Design review: a minibinder for an IstB-like ATP-binding domain

The target is an IstB-like ATP-binding domain-containing protein from a marine sediment metagenome: MRPKATRQHFEQFLKDCEAGGAPHLLLTGRPGVGKSHLSVAAYRWMVRRVGTVQALWLNVPDFCDKVKASYGDNTYNPMQDYEEARRLVVLDDLFGRVLTTHEGQQIVYRLIDIAYQNGAGMLITMNQSPQELTAALPPHELSRVLAGASIVPMEAEQDWRRR

The starting design is a 92-residue minibinder: MDLLQRVFLLVLSLLFDLRDSRKDLDFIFVFNFERDEETGRITLKVEVFVFDNEGDGPIKAFDFEFTFDENSGTFDEEEIRKKIEEIKKELD

The predicted pose of the binder on its target:
Amino acid sequence: MRPKATRQHFEQFLKDCEAGGAPHLLLTGRPGVGKSHLSVAAYRWMVRRVGTVQALWLNVPDFCDKVKASYGDNTYNPMQDYEEARRLVVLDDLFGRVLTTHEGQQIVYRLIDIAYQNGAGMLITMNQSPQELTAALPPHELSRVLAGASIVPMEAEQDWRRR
Amino acid sequence: MDLLQRVFLLVLSLLFDLRDSRKDLDFIFVFNFERDEETGRITLKVEVFVFDNEGDGPIKAFDFEFTFDENSGTFDEEEIRKKIEEIKKELD
Repeated sequence: MRPKATRQHFEQFLKDCEAGGAPHLLLTGRPGVGKSHLSVAAYRWMVRRVGTVQALWLNVPDFCDKVKASYGDNTYNPMQDYEEARRLVVLDDLFGRVLTTHEGQQIVYRLIDIAYQNGAGMLITMNQSPQELTAALPPHELSRVLAGASIVPMEAEQDWRRR
Repeated sequence: MDLLQRVFLLVLSLLFDLRDSRKDLDFIFVFNFERDEETGRITLKVEVFVFDNEGDGPIKAFDFEFTFDENSGTFDEEEIRKKIEEIKKELD
């Protein structure tokens, strides 16, 4: 029922990505509602169709840690794989703790810019409220994320059904 | 906070309030912005798709837009609030 409506839209989003469109999908809601699980499912679906070069999945906090760890090592560039994805880029937990620092903000803005320039579909998962989302992005980045964007607020089916 | 951010925040906050008032329904919100570079006019287009737990498609769909002048730094907040209230009434 509730997963059915979300699933149908989610499937159309993926088909649009596969066709070379650049749709954006933002999954919002509290931690534990299944956003990350769905993001992994999206990635696996796309990889089976277009391969691992054209689709990318990132846990954004972990990726930002990798970028920071790469400083001073000129043989390691974690951004390299990101520059190739043309169908789907999944940014899991985009607006989490990484946005509390200037450095984390700059990495996030660069991820958004690269995905937008590549014409890739973006699937973003986030726990943040509207207030937090709009405060986290400067106007340029906000307009890029919102270009052709669907926002799907998710509720934990298991949580409300068990109660 | 710049004008685009303020408009988006108001619209999205009101839509989330609508969603919270109707936990029996599912919602999908679709946003798009168009900028007229010659005039500085920005058009925010918003679609709201409403689903129940029975059908294959939305039970209701709403399509509206707001236009504002980037250079003026202001927008008609009451117009936005009225539109969202109309949607709430149609879902009763």

The site has three parts. The binder's first helix lies across a largely nonpolar target surface from P130 to L146, and its first strand pairs with the target strand G148 to P153. Other binder residues reach the target's N-terminal segment, R2 to H9.

All structures and outcomes here come from computation, and none is measured in an experiment. Each candidate makes replacements in the binder and is compared with the baseline, the best design up to that point.

1. This candidate combines F8H and D56E. F8, in the first helix, rests on target L133, T134, L142 and L146, while loop residue D56 forms a salt bridge with target K4. Predicted binding is greatly diminished, and the baseline stays. The binder can no longer be placed reliably, so its new contacts are unknown. A polar histidine on a nonpolar patch is a plausible cause, though neither replacement is tested alone.

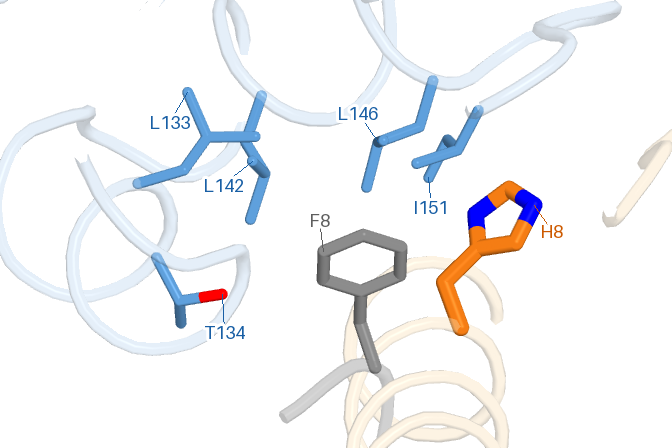
F8H is shown with the old side chain in gray, the new one in orange, and target L133, T134, L142, L146 and I151 in blue. Here and below, any dashes link polar atoms that lie close in one sampled model; the description keeps to bonds found in a majority of the models.

2. R19K and E54D come next. Helix residue R19 lies against target P153 and pairs with the charge of target E155, while loop residue E54 has no lasting contact. The variant is predicted to bind more strongly and becomes the baseline. K19 keeps the proline contact without the salt bridge, and D54 remains unengaged. Binder D20 no longer sits near the like charge of target E155, and binder F31 gains a backbone hydrogen bond with target G148. Either shift could contribute.

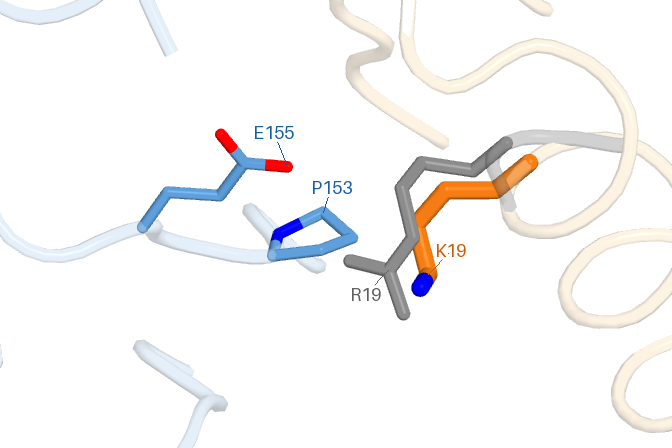
R19K is shown beside target P153 and E155.

3. V30K replaces a first-strand valine that touches target S150. The calculations indicate that it favors complex formation, and it is carried forward. K30 touches the same serine, and binder D24 gains a backbone hydrogen bond to target R2. Lysine may suit this polar neighbor better than valine does, but the contacts offer little explanation.

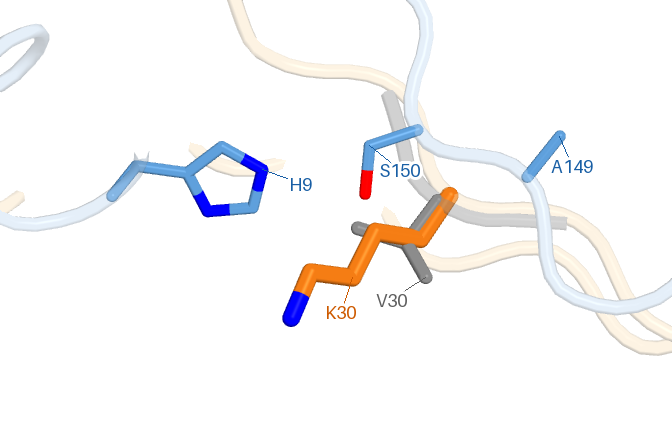
V30K is shown with target H9, A149 and S150.

4. S13G in the helix accompanies I28V, F31Y and F33W in the first strand. S13 hydrogen-bonds to target Q131, and I28 touches target H9 and V152. F31 pairs with the backbone of target G148 and A149 and rests on target I151, while F33 meets target S143 and A147. The result is a loss in predicted affinity, and none is kept. G13 loses the hydrogen bond, V28 keeps its neighbors, and the Y31 ring shifts to target L146. W33 adds a bond to the backbone of target S143, while binder D24 and D26 lose hydrogen bonds to target R2. Glycine in a helix or the larger rings could be costly, but their effects cannot be separated.

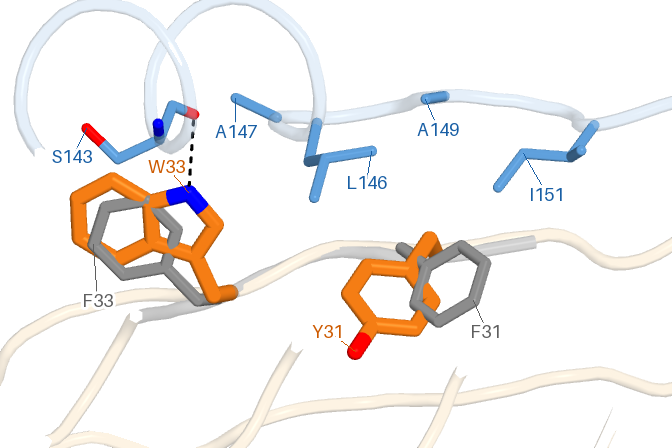
F31Y and F33W are shown with target S143, L146, A147, A149 and I151.

5. L9I, D26K, F31Y and F51R are made together. Helix residue L9 touches target Q131, and first-strand D26 meets target M1 and holds target R2 through a salt bridge and a hydrogen bond. F31 lies along the target strand as before, and second-strand F51 covers target A5. Modelled binding is sharply diminished, leaving the baseline unchanged. I9 moves to target T134, Y31 and R51 retain the old contacts, and K26 only grazes target P3. Reversing the charge beside target R2 is a reasonable suspect, although it is not isolated.

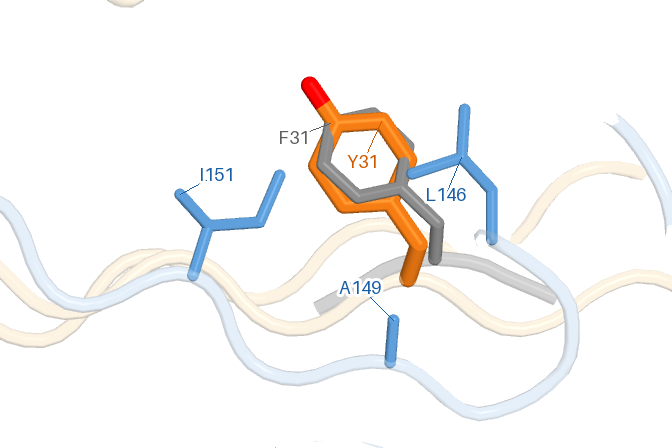
F31Y is shown with target L146, A149 and I151.

6. F8V replaces the helix phenylalanine, which in this baseline rests on target L142 and L146. In the prediction, the variant binds more strongly, and it becomes the baseline. V8 keeps both leucines and also reaches target T134. Binder N32 gains a hydrogen bond to the backbone of target G148, and binder F33 trades target A147 for L146. A smaller side chain that is still nonpolar probably lets the helix and strand settle more closely on this patch.

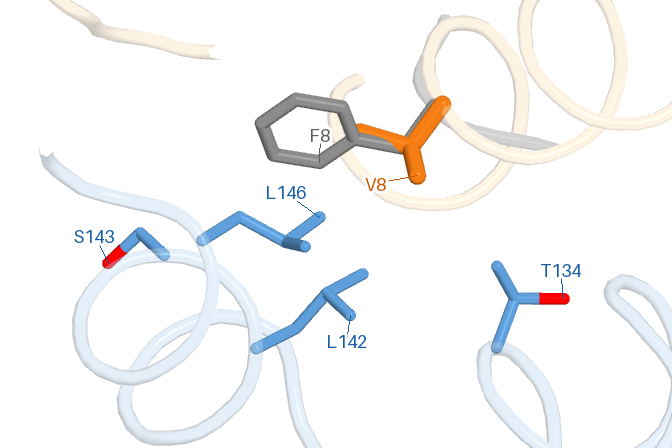
F8V is shown among target T134, L142, S143 and L146.

7. N32D changes the first-strand asparagine that bonds to the backbone of target G148. The calculations find it roughly neutral toward complex formation, so the baseline stands. D32 makes the same bond, while binder D26 loses one to target R2. The amide and the carboxylate appear to serve equally well here.

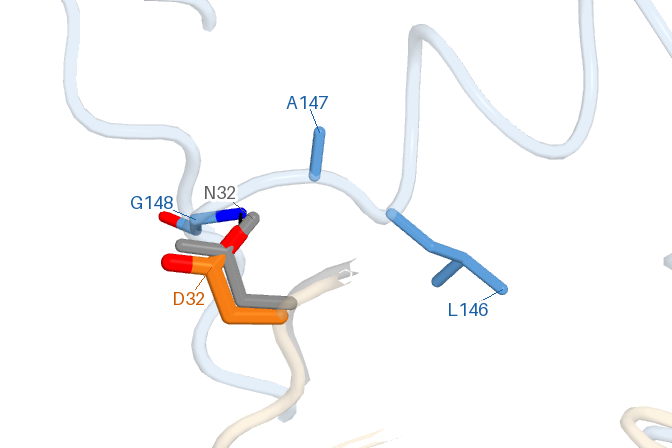
N32D is shown beside target L146, A147 and G148.

8. G57E alters a loop glycine with no persistent target contact. Predicted affinity is essentially unchanged, and the candidate is not adopted. E57 also makes no regular contact, although neighboring binder D56 now touches target Q8. The position probably lies too far from the target to matter much.

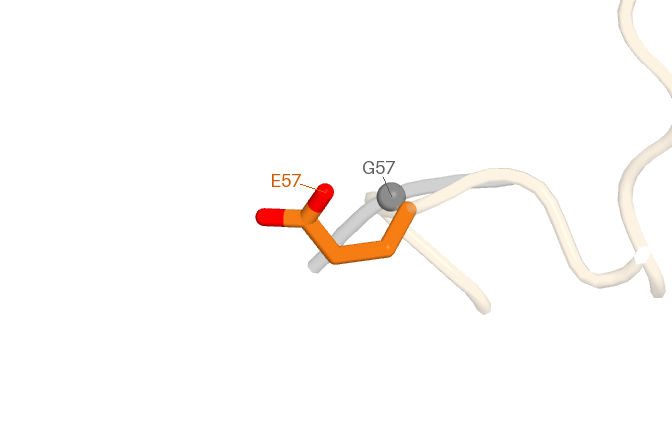
G57E is shown with no target residue near enough to draw.

9. L4F and F33V are combined with N32D and G57E. Helix residue L4 touches target P139, and strand residue F33 lies on target S143 and L146. N32 bonds to target G148, and G57 is unengaged. Predicted binding is enhanced, and all four enter the baseline. F4 sits on target L142 and S143, V33 keeps target L146, and binder R35 gains a hydrogen bond to target S143. D32 and E57 behave like their predecessors, while binder D56 loses its salt bridge and D26 its hydrogen bond to the target's N-terminal segment. Since N32D and G57E are each neutral alone, the gain may come from a ring at position 4 filling space freed at position 33.

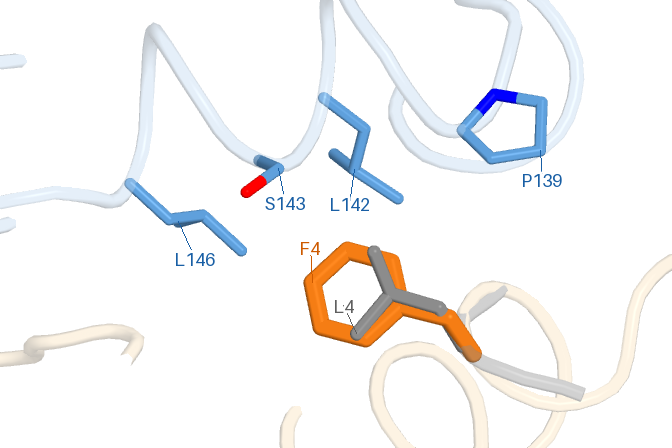
L4F is shown with target P139, L142, S143 and L146.

10. F29E replaces a first-strand residue whose backbone pairs with target I151 and whose ring lies on target P153. The variant is expected to bind less strongly than the baseline and is set aside. E29 preserves the backbone bond but loses the proline. Binder F16 also leaves target P130 and I151, and binder Q5 leaves target L142. The ring seems both to cover the proline and to help position the helix, which a charged side chain would do poorly.

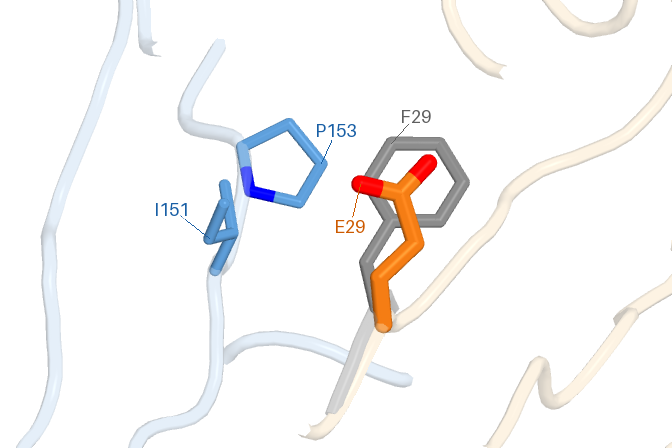
F29E is shown beside target I151 and P153.

11. V8E is paired with D32F. V8 sits among target T134, L142 and L146, and D32 bonds to the backbone of target G148. The calculations indicate that the pair strongly disfavors complex formation, and neither is kept. E8 still meets both leucines but loses the threonine, and F32 rests on target G148 without a hydrogen bond. Binder F4 and F31 lose contact with target L142 and L146, respectively. A charge against the leucines and the missing bond may both contribute.

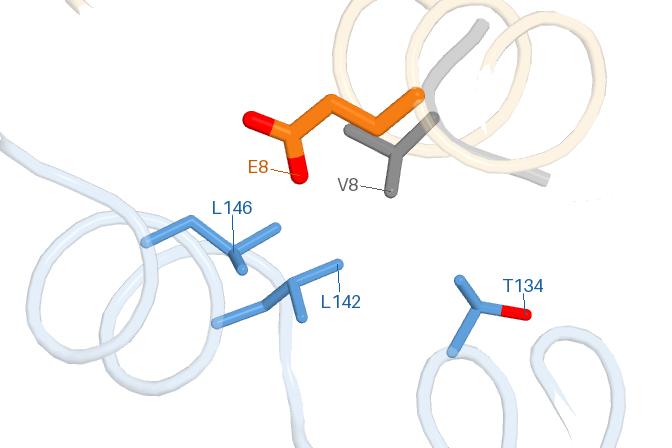
V8E is shown with target T134, L142 and L146.

12. This candidate carries F4W, D32L, V33L and D54E. F4 lies on target L142 and S143, D32 bonds to target G148, V33 touches target L146, and loop residue D54 brushes target K4. There is a large loss in computed affinity, so the baseline holds. W4 adds target P139, but L32 loses the hydrogen bond, L33 only skims target S143, and E54 remains marginal. Binder V8, F31 and R35 lose their respective contacts with target L142, L146 and S143. Extra bulk at positions 4 and 33 may wedge the surfaces apart, though no single replacement can be blamed.

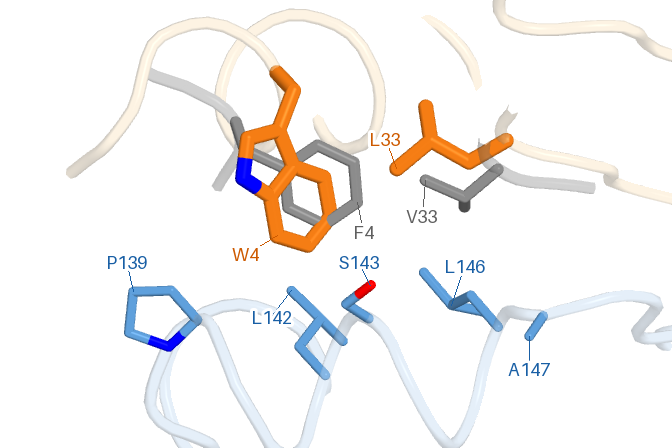
F4W and V33L are shown with target P139, L142, S143, L146 and A147.

13. S13N changes a helix serine that now only lightly meets target P130 and Q131. Predicted binding is practically unaffected, and serine stays. N13 forms a hydrogen bond to target Q131. Such a bond at the edge of an interface may gain little over bonding to water.

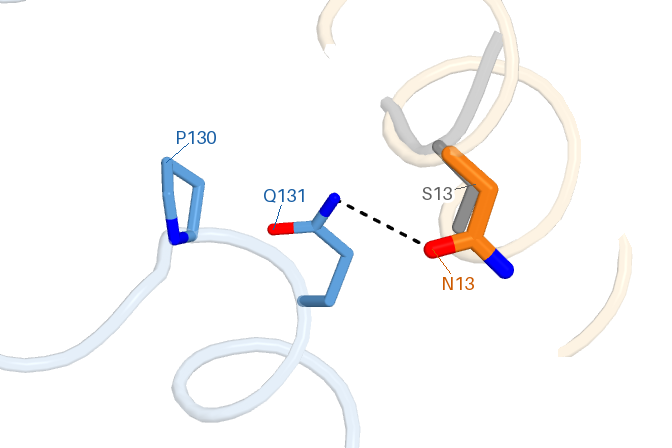
S13N is shown beside target P130 and Q131.

14. D32E lengthens the acidic strand residue that bonds to the backbone of target G148. The variant is modelled as binding about as strongly as the baseline, which is retained. E32 keeps the bond, suggesting that hydrogen bonding matters more here than exact length.

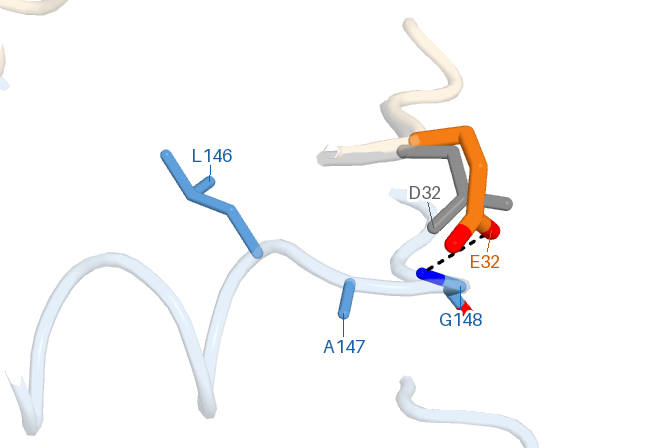
D32E is shown with target L146, A147 and G148.

15. K30H replaces the strand lysine that lies against target S150. By calculation it is about neutral toward complex formation, and lysine remains. H30 touches target G148 and A149 and hydrogen-bonds to target S150 and the A149 backbone, while binder D56 loses contact with target K4. The new bonds may merely repay the cost of displacing water, but the contacts do not settle this.

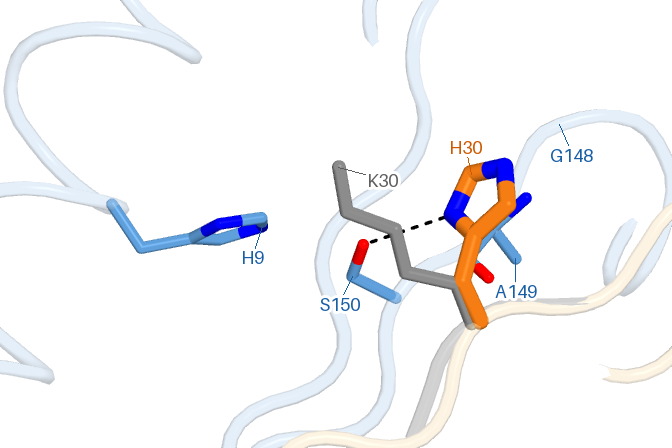
K30H is shown with target H9, G148, A149 and S150.

The best design overall is candidate 9, which carries L4F, F8V, R19K, V30K, N32D, F33V, E54D and G57E. It ranks far above the start in predicted binding, and its interface is modelled with confidence.

Final sequence: MDLFQRVVLLVLSLLFDLKDSRKDLDFIFKFDVERDEETGRITLKVEVFVFDNDGDEPIKAFDFEFTFDENSGTFDEEEIRKKIEEIKKELD

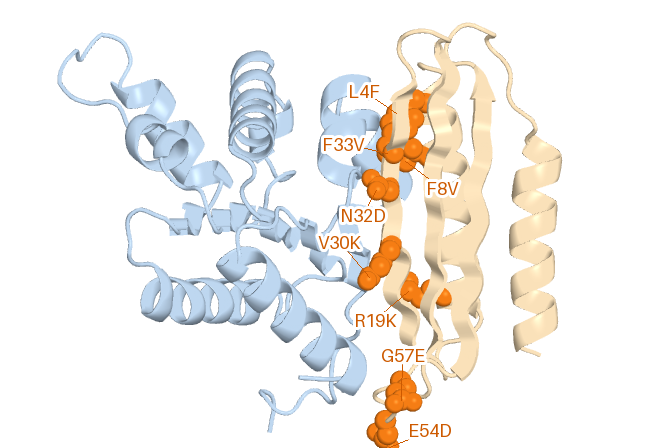
The final complex is shown with the target in pale blue, the binder in pale orange, and side chains that differ from the start as orange spheres.

The predictions favor a binder that pairs with the target strand and fits closely around target L142 and L146. Binder F29 and F31 supply the backbone pairing, with their rings covering target P153, I151 and L146. The leucine patch is best served by a small nonpolar residue at binder position 8, with phenylalanine at 4 and valine at 33 favored in combination. Binder L9, L12 and F16 extend the nonpolar face, while binder Q5 bonds to the backbone of target T134 and L137 and binder R35 to target S143, although none of these is tested alone.

Along the binder strand, the predictions favor lysine or histidine over valine at position 30. At position 32, asparagine, aspartate or glutamate can each bond to target G148. Added hydrogen bonds at binder positions 13 and 30 bring no evident gain. The clearest thing to avoid is glutamate in place of binder F29. On the evidence of combined replacements only, the predictions also argue against polar or charged residues at binder position 8, nonpolar ones at 32, tyrosine at 31, lysine at 26, and added bulk at 4 and 33.